# Reading an antibody interface with a DUF4926 protein

Our starting design is an antibody Fv that sits across strands and loops of a bacterial DUF4926 domain-containing protein.

Target: MKFKLLETVVLTKDLKQYGLKRGDLGAIVEIYGSHNYEVEFVTADGHTQALVELNERDLRPVESRDIVSVRSLQATV

Starting design: VH: QVQLVQSGAEVKKPGASVKVSCKASGYTSRTRPIHWVRQAPGQGLEWMGYIFIFYGLPKYNEKFRGKATMTSDTSASTAYMELSSLRSDDTAVYYCARNAPGEGGFAYWGQGTTVTVSS VL: DIVMTQSPSTLSASVGDRVTITCKASQDILDDLAWYQQKPGKAPKLLISDASILQSGVPSRFSGSGSGTEFTLTISSLQPDDFATYFCQQNLDGPKTFGQGTKLEIK

All structures and shifts in binding here are computed, and none has been checked by experiment. Numbering is sequential along each chain. Binder residues are marked VH or VL, and unmarked residues are the target's.

VH Arg32 forms a salt bridge with Glu30, while VH Phe52, VH Tyr55 and VH Leu57 gather around Leu51. The first VL binding loop meets His35, and the third makes backbone hydrogen bonds to Asn36 and a salt bridge to Glu53.

## Aspartate in place of VH Pro33

This proline rests against Tyr32. What's the verdict on aspartate?

Prediction: Strongly unfavourable, with much weaker binding. No reliable pose emerges, so we can only infer that a charge suits this spot poorly or that the loop needs proline's rigidity.

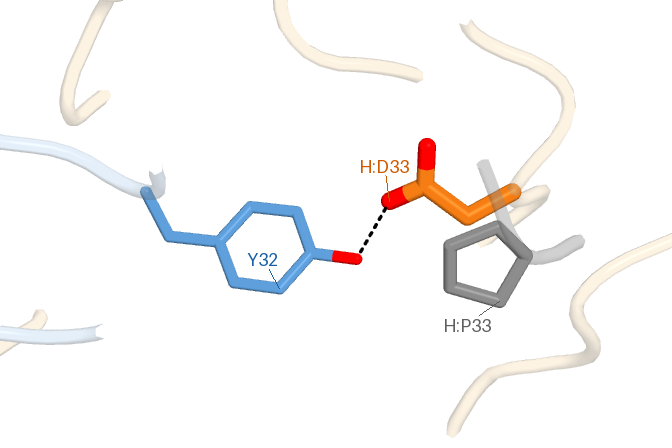
Aspartate (orange) in place of VH Pro33 (gray), with target Tyr32 (blue). Here and below, any dashes link polar atoms that lie close in one sampled model; the discussion ignores those that don't recur across predictions.

## Glutamine in place of VL Gly94

This glycine has no lasting contact with the target. Is binding enhanced by glutamine?

Prediction: Yes, greatly, and this candidate becomes the working design. The glutamine only grazes Glu53, but VH Ser29 and VH Thr31 gain hydrogen bonds to Glu30. VH Pro33 eases off Tyr32, and VH Tyr55 loses its hydrogen bond to Glu40. The benefit may come from the whole Fv settling differently.

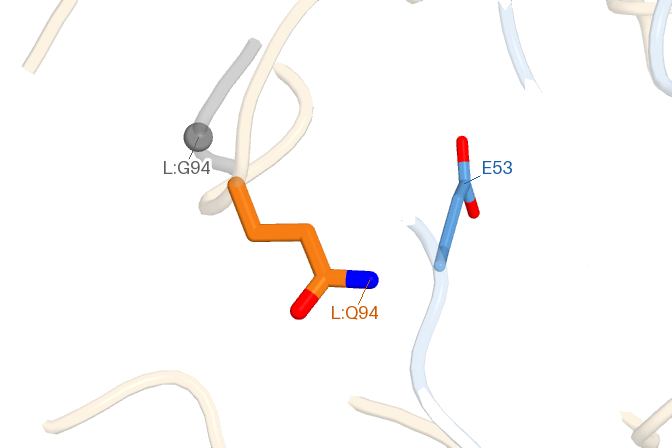
Glutamine in place of VL Gly94, with target Glu53.

## Threonine in place of VL Leu30

The leucine lies against His35. Should threonine be avoided?

Prediction: Not necessarily; it's neutral, and we keep leucine. Threonine just brushes His35 and Arg57, and VL Leu92 loses its backbone hydrogen bond to Asn36. Close packing here seems dispensable.

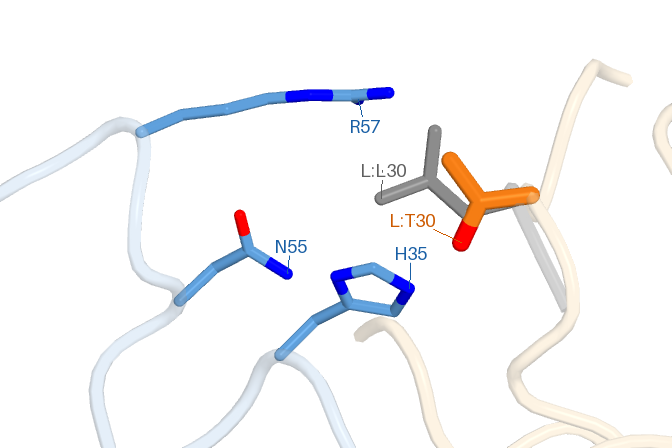
Threonine in place of VL Leu30, with target His35, Asn55 and Arg57.

## Proline in place of VH Asn99, glutamate in place of VL Asp31

The asparagine leans on Tyr32, and the aspartate hydrogen-bonds to His35. What's the verdict on this pair?

Prediction: Unfavourable, with weaker binding. Both contacts survive, and VH Thr31 adds one with Leu51, so contacts don't explain the loss. Proline may strain its loop, but neither change is tested alone.

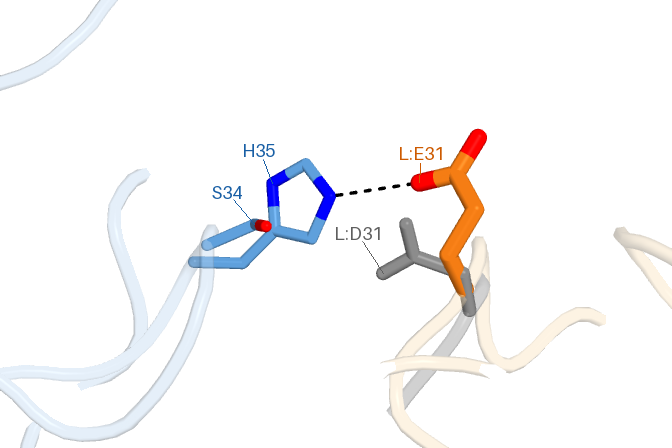
Glutamate in place of VL Asp31, with target Ser34 and His35.

## Phenylalanine in place of VH Pro33, tyrosine in place of VH Glu103

The proline now lightly touches Tyr32 and Glu38, while the glutamate skims Ile31, Tyr32 and Gly33. Do two aromatic rings enhance binding?

Prediction: No, it is greatly diminished, and the Fv cannot be placed with confidence. Crowding is plausible. Both candidates lacking VH Pro33 fare badly, though the tyrosine could also contribute.

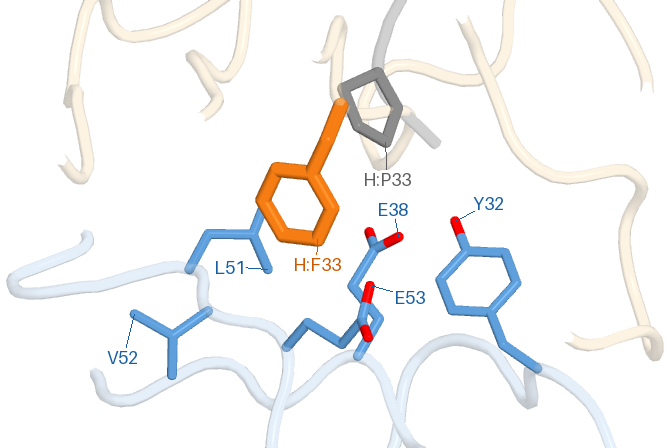
Phenylalanine in place of VH Pro33, with target Tyr32, Glu38, Leu51, Val52 and Glu53.

## Alanine in place of VH Gly102

This glycine's backbone hydrogen-bonds to the backbones of Ile31 and Gly33. Should alanine be avoided?

Prediction: Yes, binding drops sharply. Both bonds vanish, leaving a faint contact with Ile31. Pairing the backbones probably requires a close approach or a bend that even one methyl group obstructs.

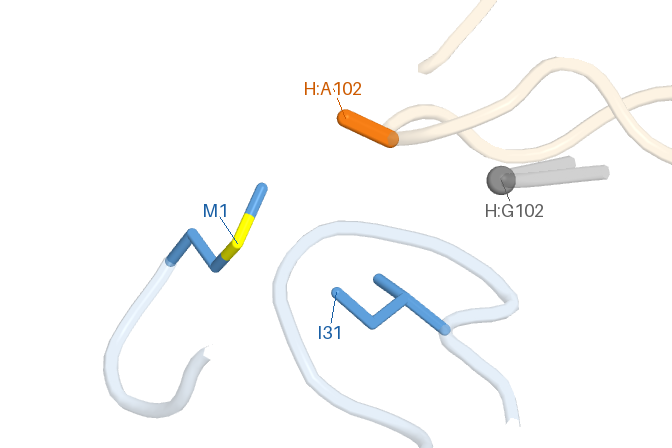
Alanine in place of VH Gly102, with target Met1 and Ile31.

## Isoleucine in place of VL Asp31

The aspartate makes a hydrogen bond with His35. What's the verdict on a nonpolar replacement?

Prediction: Neutral. Binding is about the same, and aspartate stays. Isoleucine only brushes Ser34 and His35, but VL Asp32 gains a hydrogen bond to His35 and VL Asp50 gains one to Ser34, which may compensate.

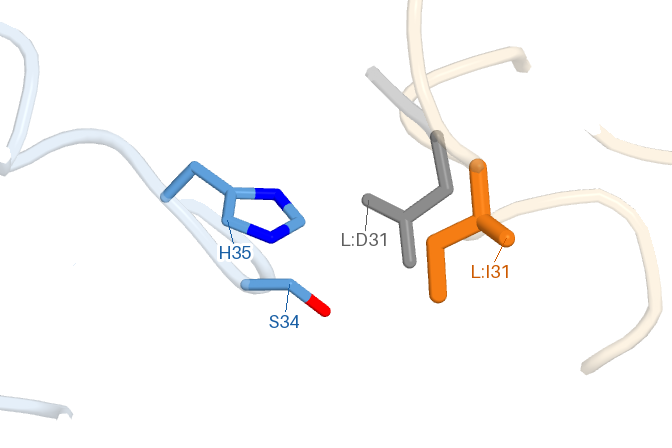
Isoleucine in place of VL Asp31, with target Ser34 and His35.

## Isoleucine in place of VH Glu103

The glutamate sits at the fringe of Ile31, Tyr32 and Gly33. Is binding enhanced by isoleucine?

Prediction: No, it is essentially unaltered, and the working design stands. The same light contacts remain, suggesting that the charge contributes little.

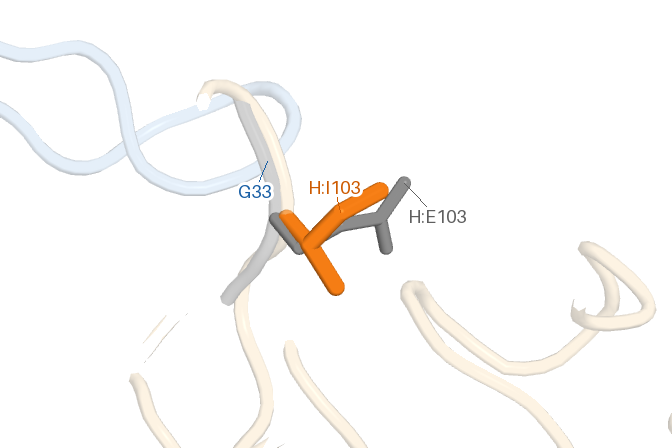
Isoleucine in place of VH Glu103, with target Gly33.

## Glutamine in place of VH Asn99, serine in place of VL Asp32

The asparagine lies against Tyr32, the aspartate against His35. Should this combination be avoided?

Prediction: No, it boosts binding, and both changes join the working design. Glutamine stays against Tyr32, while serine only skims His35 and Asn36. VL Leu92 now rests on Asn55 and makes a backbone hydrogen bond to it, and VL Asp93 hydrogen-bonds there too. The smaller serine may let their loop approach, but the credit belongs to the pair.

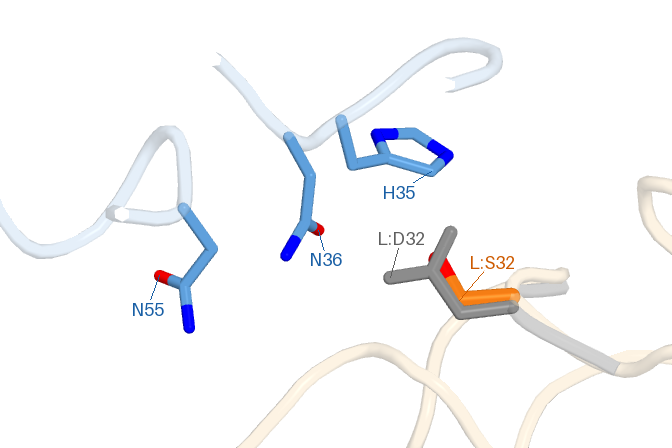
Serine in place of VL Asp32, with target His35, Asn36 and Asn55.

## Leucine in place of VH Glu103

The glutamate still grazes Ile31, Tyr32 and Gly33. What's the verdict on leucine?

Prediction: Neutral, with binding much as before, so we keep glutamate. Leucine makes the same glancing contacts, apparently finding no hydrophobic pocket to fill.

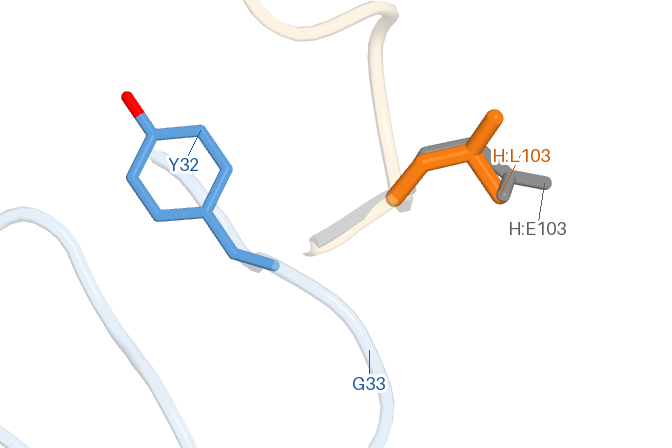
Leucine in place of VH Glu103, with target Tyr32 and Gly33.

## Aspartate in place of VH Tyr55, phenylalanine in place of VL Leu30

The tyrosine covers Thr48 and Leu51, and the leucine meets His35. Is binding enhanced in this candidate?

Prediction: No, it is greatly diminished. Phenylalanine holds on to His35, but aspartate scarcely reaches Leu51. Asn55 loses its packing with VL Leu92 and its hydrogen bond with VL Asp93. New contacts appear: VH Arg30 forms a salt bridge with Glu40, VH Tyr50 meets Glu53, and VH Phe54 meets Thr48. Trading a ring for a charge beside nonpolar Leu51 is the likelier problem, though that change isn't isolated.

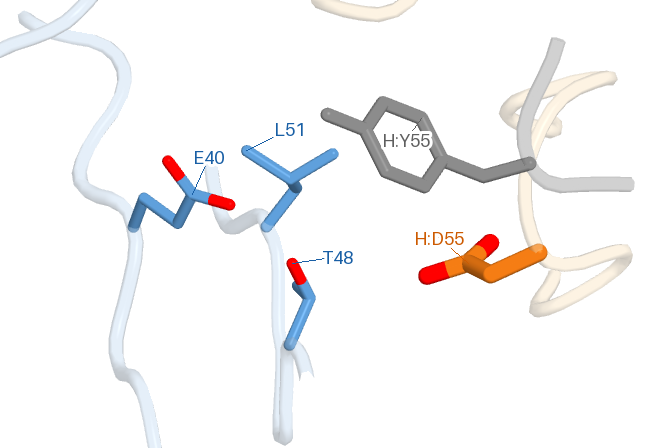
Aspartate in place of VH Tyr55, with target Glu40, Thr48 and Leu51.

## Threonine in place of VH Glu103, isoleucine in place of VL Leu92

The glutamate skims Ile31 through Gly33. The leucine rests on Asn55 and makes backbone hydrogen bonds to it and Asn36. Should these changes be avoided?

Prediction: Not necessarily; together they're neutral, and neither is kept. Threonine retains the light contacts, while isoleucine keeps only the Asn36 bond. VL Asp93 lets go of Asn55, and VH Thr31 loses a backbone hydrogen bond to Tyr32. The contacts don't explain why this costs so little.

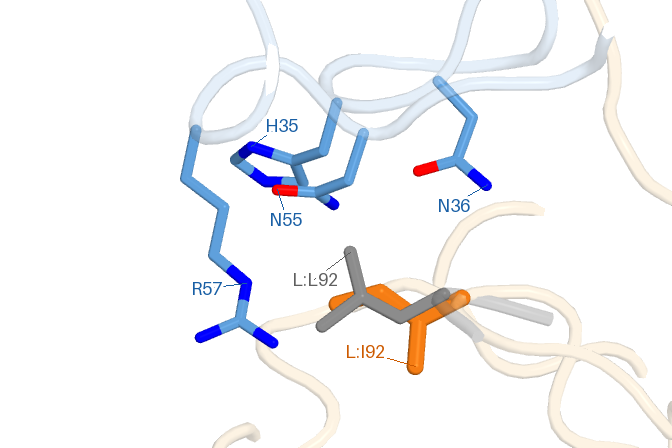
Isoleucine in place of VL Leu92, with target His35, Asn36, Asn55 and Arg57.

## Asparagine in place of VH Ser29

The serine hydrogen-bonds to Glu30. What's the verdict on asparagine?

Prediction: Neutral. Binding hardly moves, and serine stays. Asparagine preserves the bond, and VH Lys59 gains one to Gln17. Either small donor seems to suit the target's carboxylate.

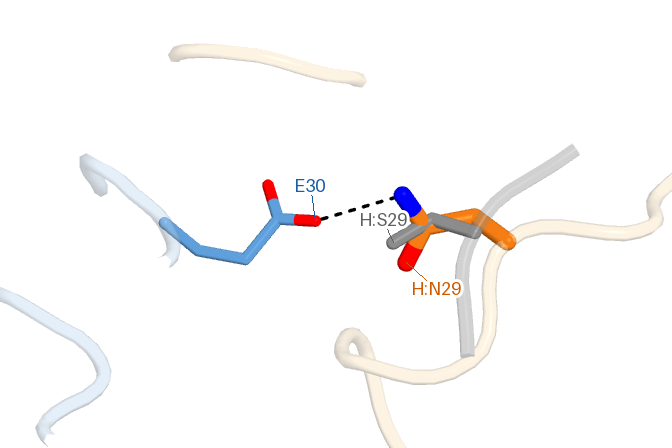
Asparagine in place of VH Ser29, with target Glu30.

## Methionine in place of VH Leu57

This leucine starts out against Leu51 but has no consistent partner in the working design. Is binding enhanced by methionine?

Prediction: Yes, enhanced, and the change is carried forward. Methionine settles against Thr48 and Ala50. Its longer, flexible side chain probably reaches nonpolar surface that branched leucine misses.

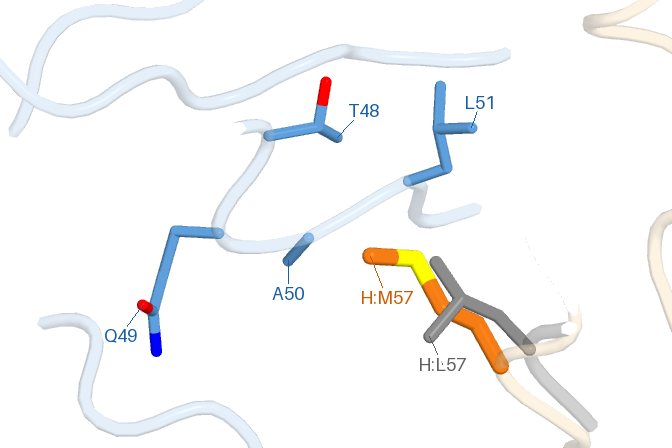
Methionine in place of VH Leu57, with target Thr48, Gln49, Ala50 and Leu51.

## Tryptophan in place of VH Gly104

The glycine makes faint contact with Tyr32 and Gly33. Should tryptophan be avoided?

Prediction: Yes, binding drops, so glycine stays. Tryptophan presses against Tyr32, but backbone hydrogen bonds are lost from VH Gly102 to Ile31 and from VL Leu92 to Asn36 and Asn55. Its bulk may wedge the surfaces apart.

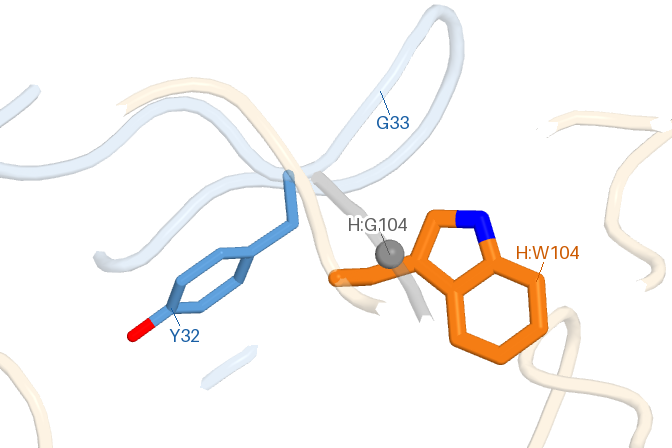
Tryptophan in place of VH Gly104, with target Tyr32 and Gly33.

## What this target wants from a binder

The best design has glutamine in place of VL Gly94, glutamine in place of VH Asn99, serine in place of VL Asp32 and methionine in place of VH Leu57. It is predicted to bind far better than the start, with a confidently modelled interface.

Final design: VH: QVQLVQSGAEVKKPGASVKVSCKASGYTSRTRPIHWVRQAPGQGLEWMGYIFIFYGMPKYNEKFRGKATMTSDTSASTAYMELSSLRSDDTAVYYCARQAPGEGGFAYWGQGTTVTVSS VL: DIVMTQSPSTLSASVGDRVTITCKASQDILDSLAWYQQKPGKAPKLLISDASILQSGVPSRFSGSGSGTEFTLTISSLQPDDFATYFCQQNLDQPKTFGQGTKLEIK

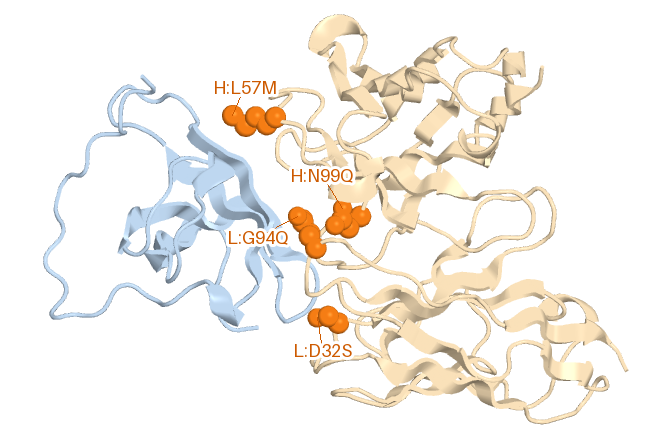
The final complex, with the target pale blue, the binder pale orange and side chains that differ from the start as orange spheres.

The predictions favour glycine at VH 102, pairing with the backbone of Ile31 and Gly33, along with glycine at VH 104 and proline at VH 33. Around Glu30, they favour hydrogen-bond donors at VH 29 and VH 31 and a positive charge at VH 32. The patch formed by Thr48, Ala50 and Leu51 suits aromatic rings at VH 52 and VH 55 and flexible methionine at VH 57.

Glutamine is favoured at VL 94 despite little direct contact, as is serine at VL 32 together with glutamine at VH 99. VL 91 to 93 supply hydrogen bonds to Asn36 and Asn55, while VL Asp28 and VL Lys96 offer opposite charges to Arg57 and Glu53. VH 103, VL 30 and VL 31 allow some variety.

The predictions argue against adding bulk at VH 102 or VH 104 and against replacing VH Pro33. Aspartate at VH 55 and proline at VH 99 are also suspect, though each appears only alongside another change.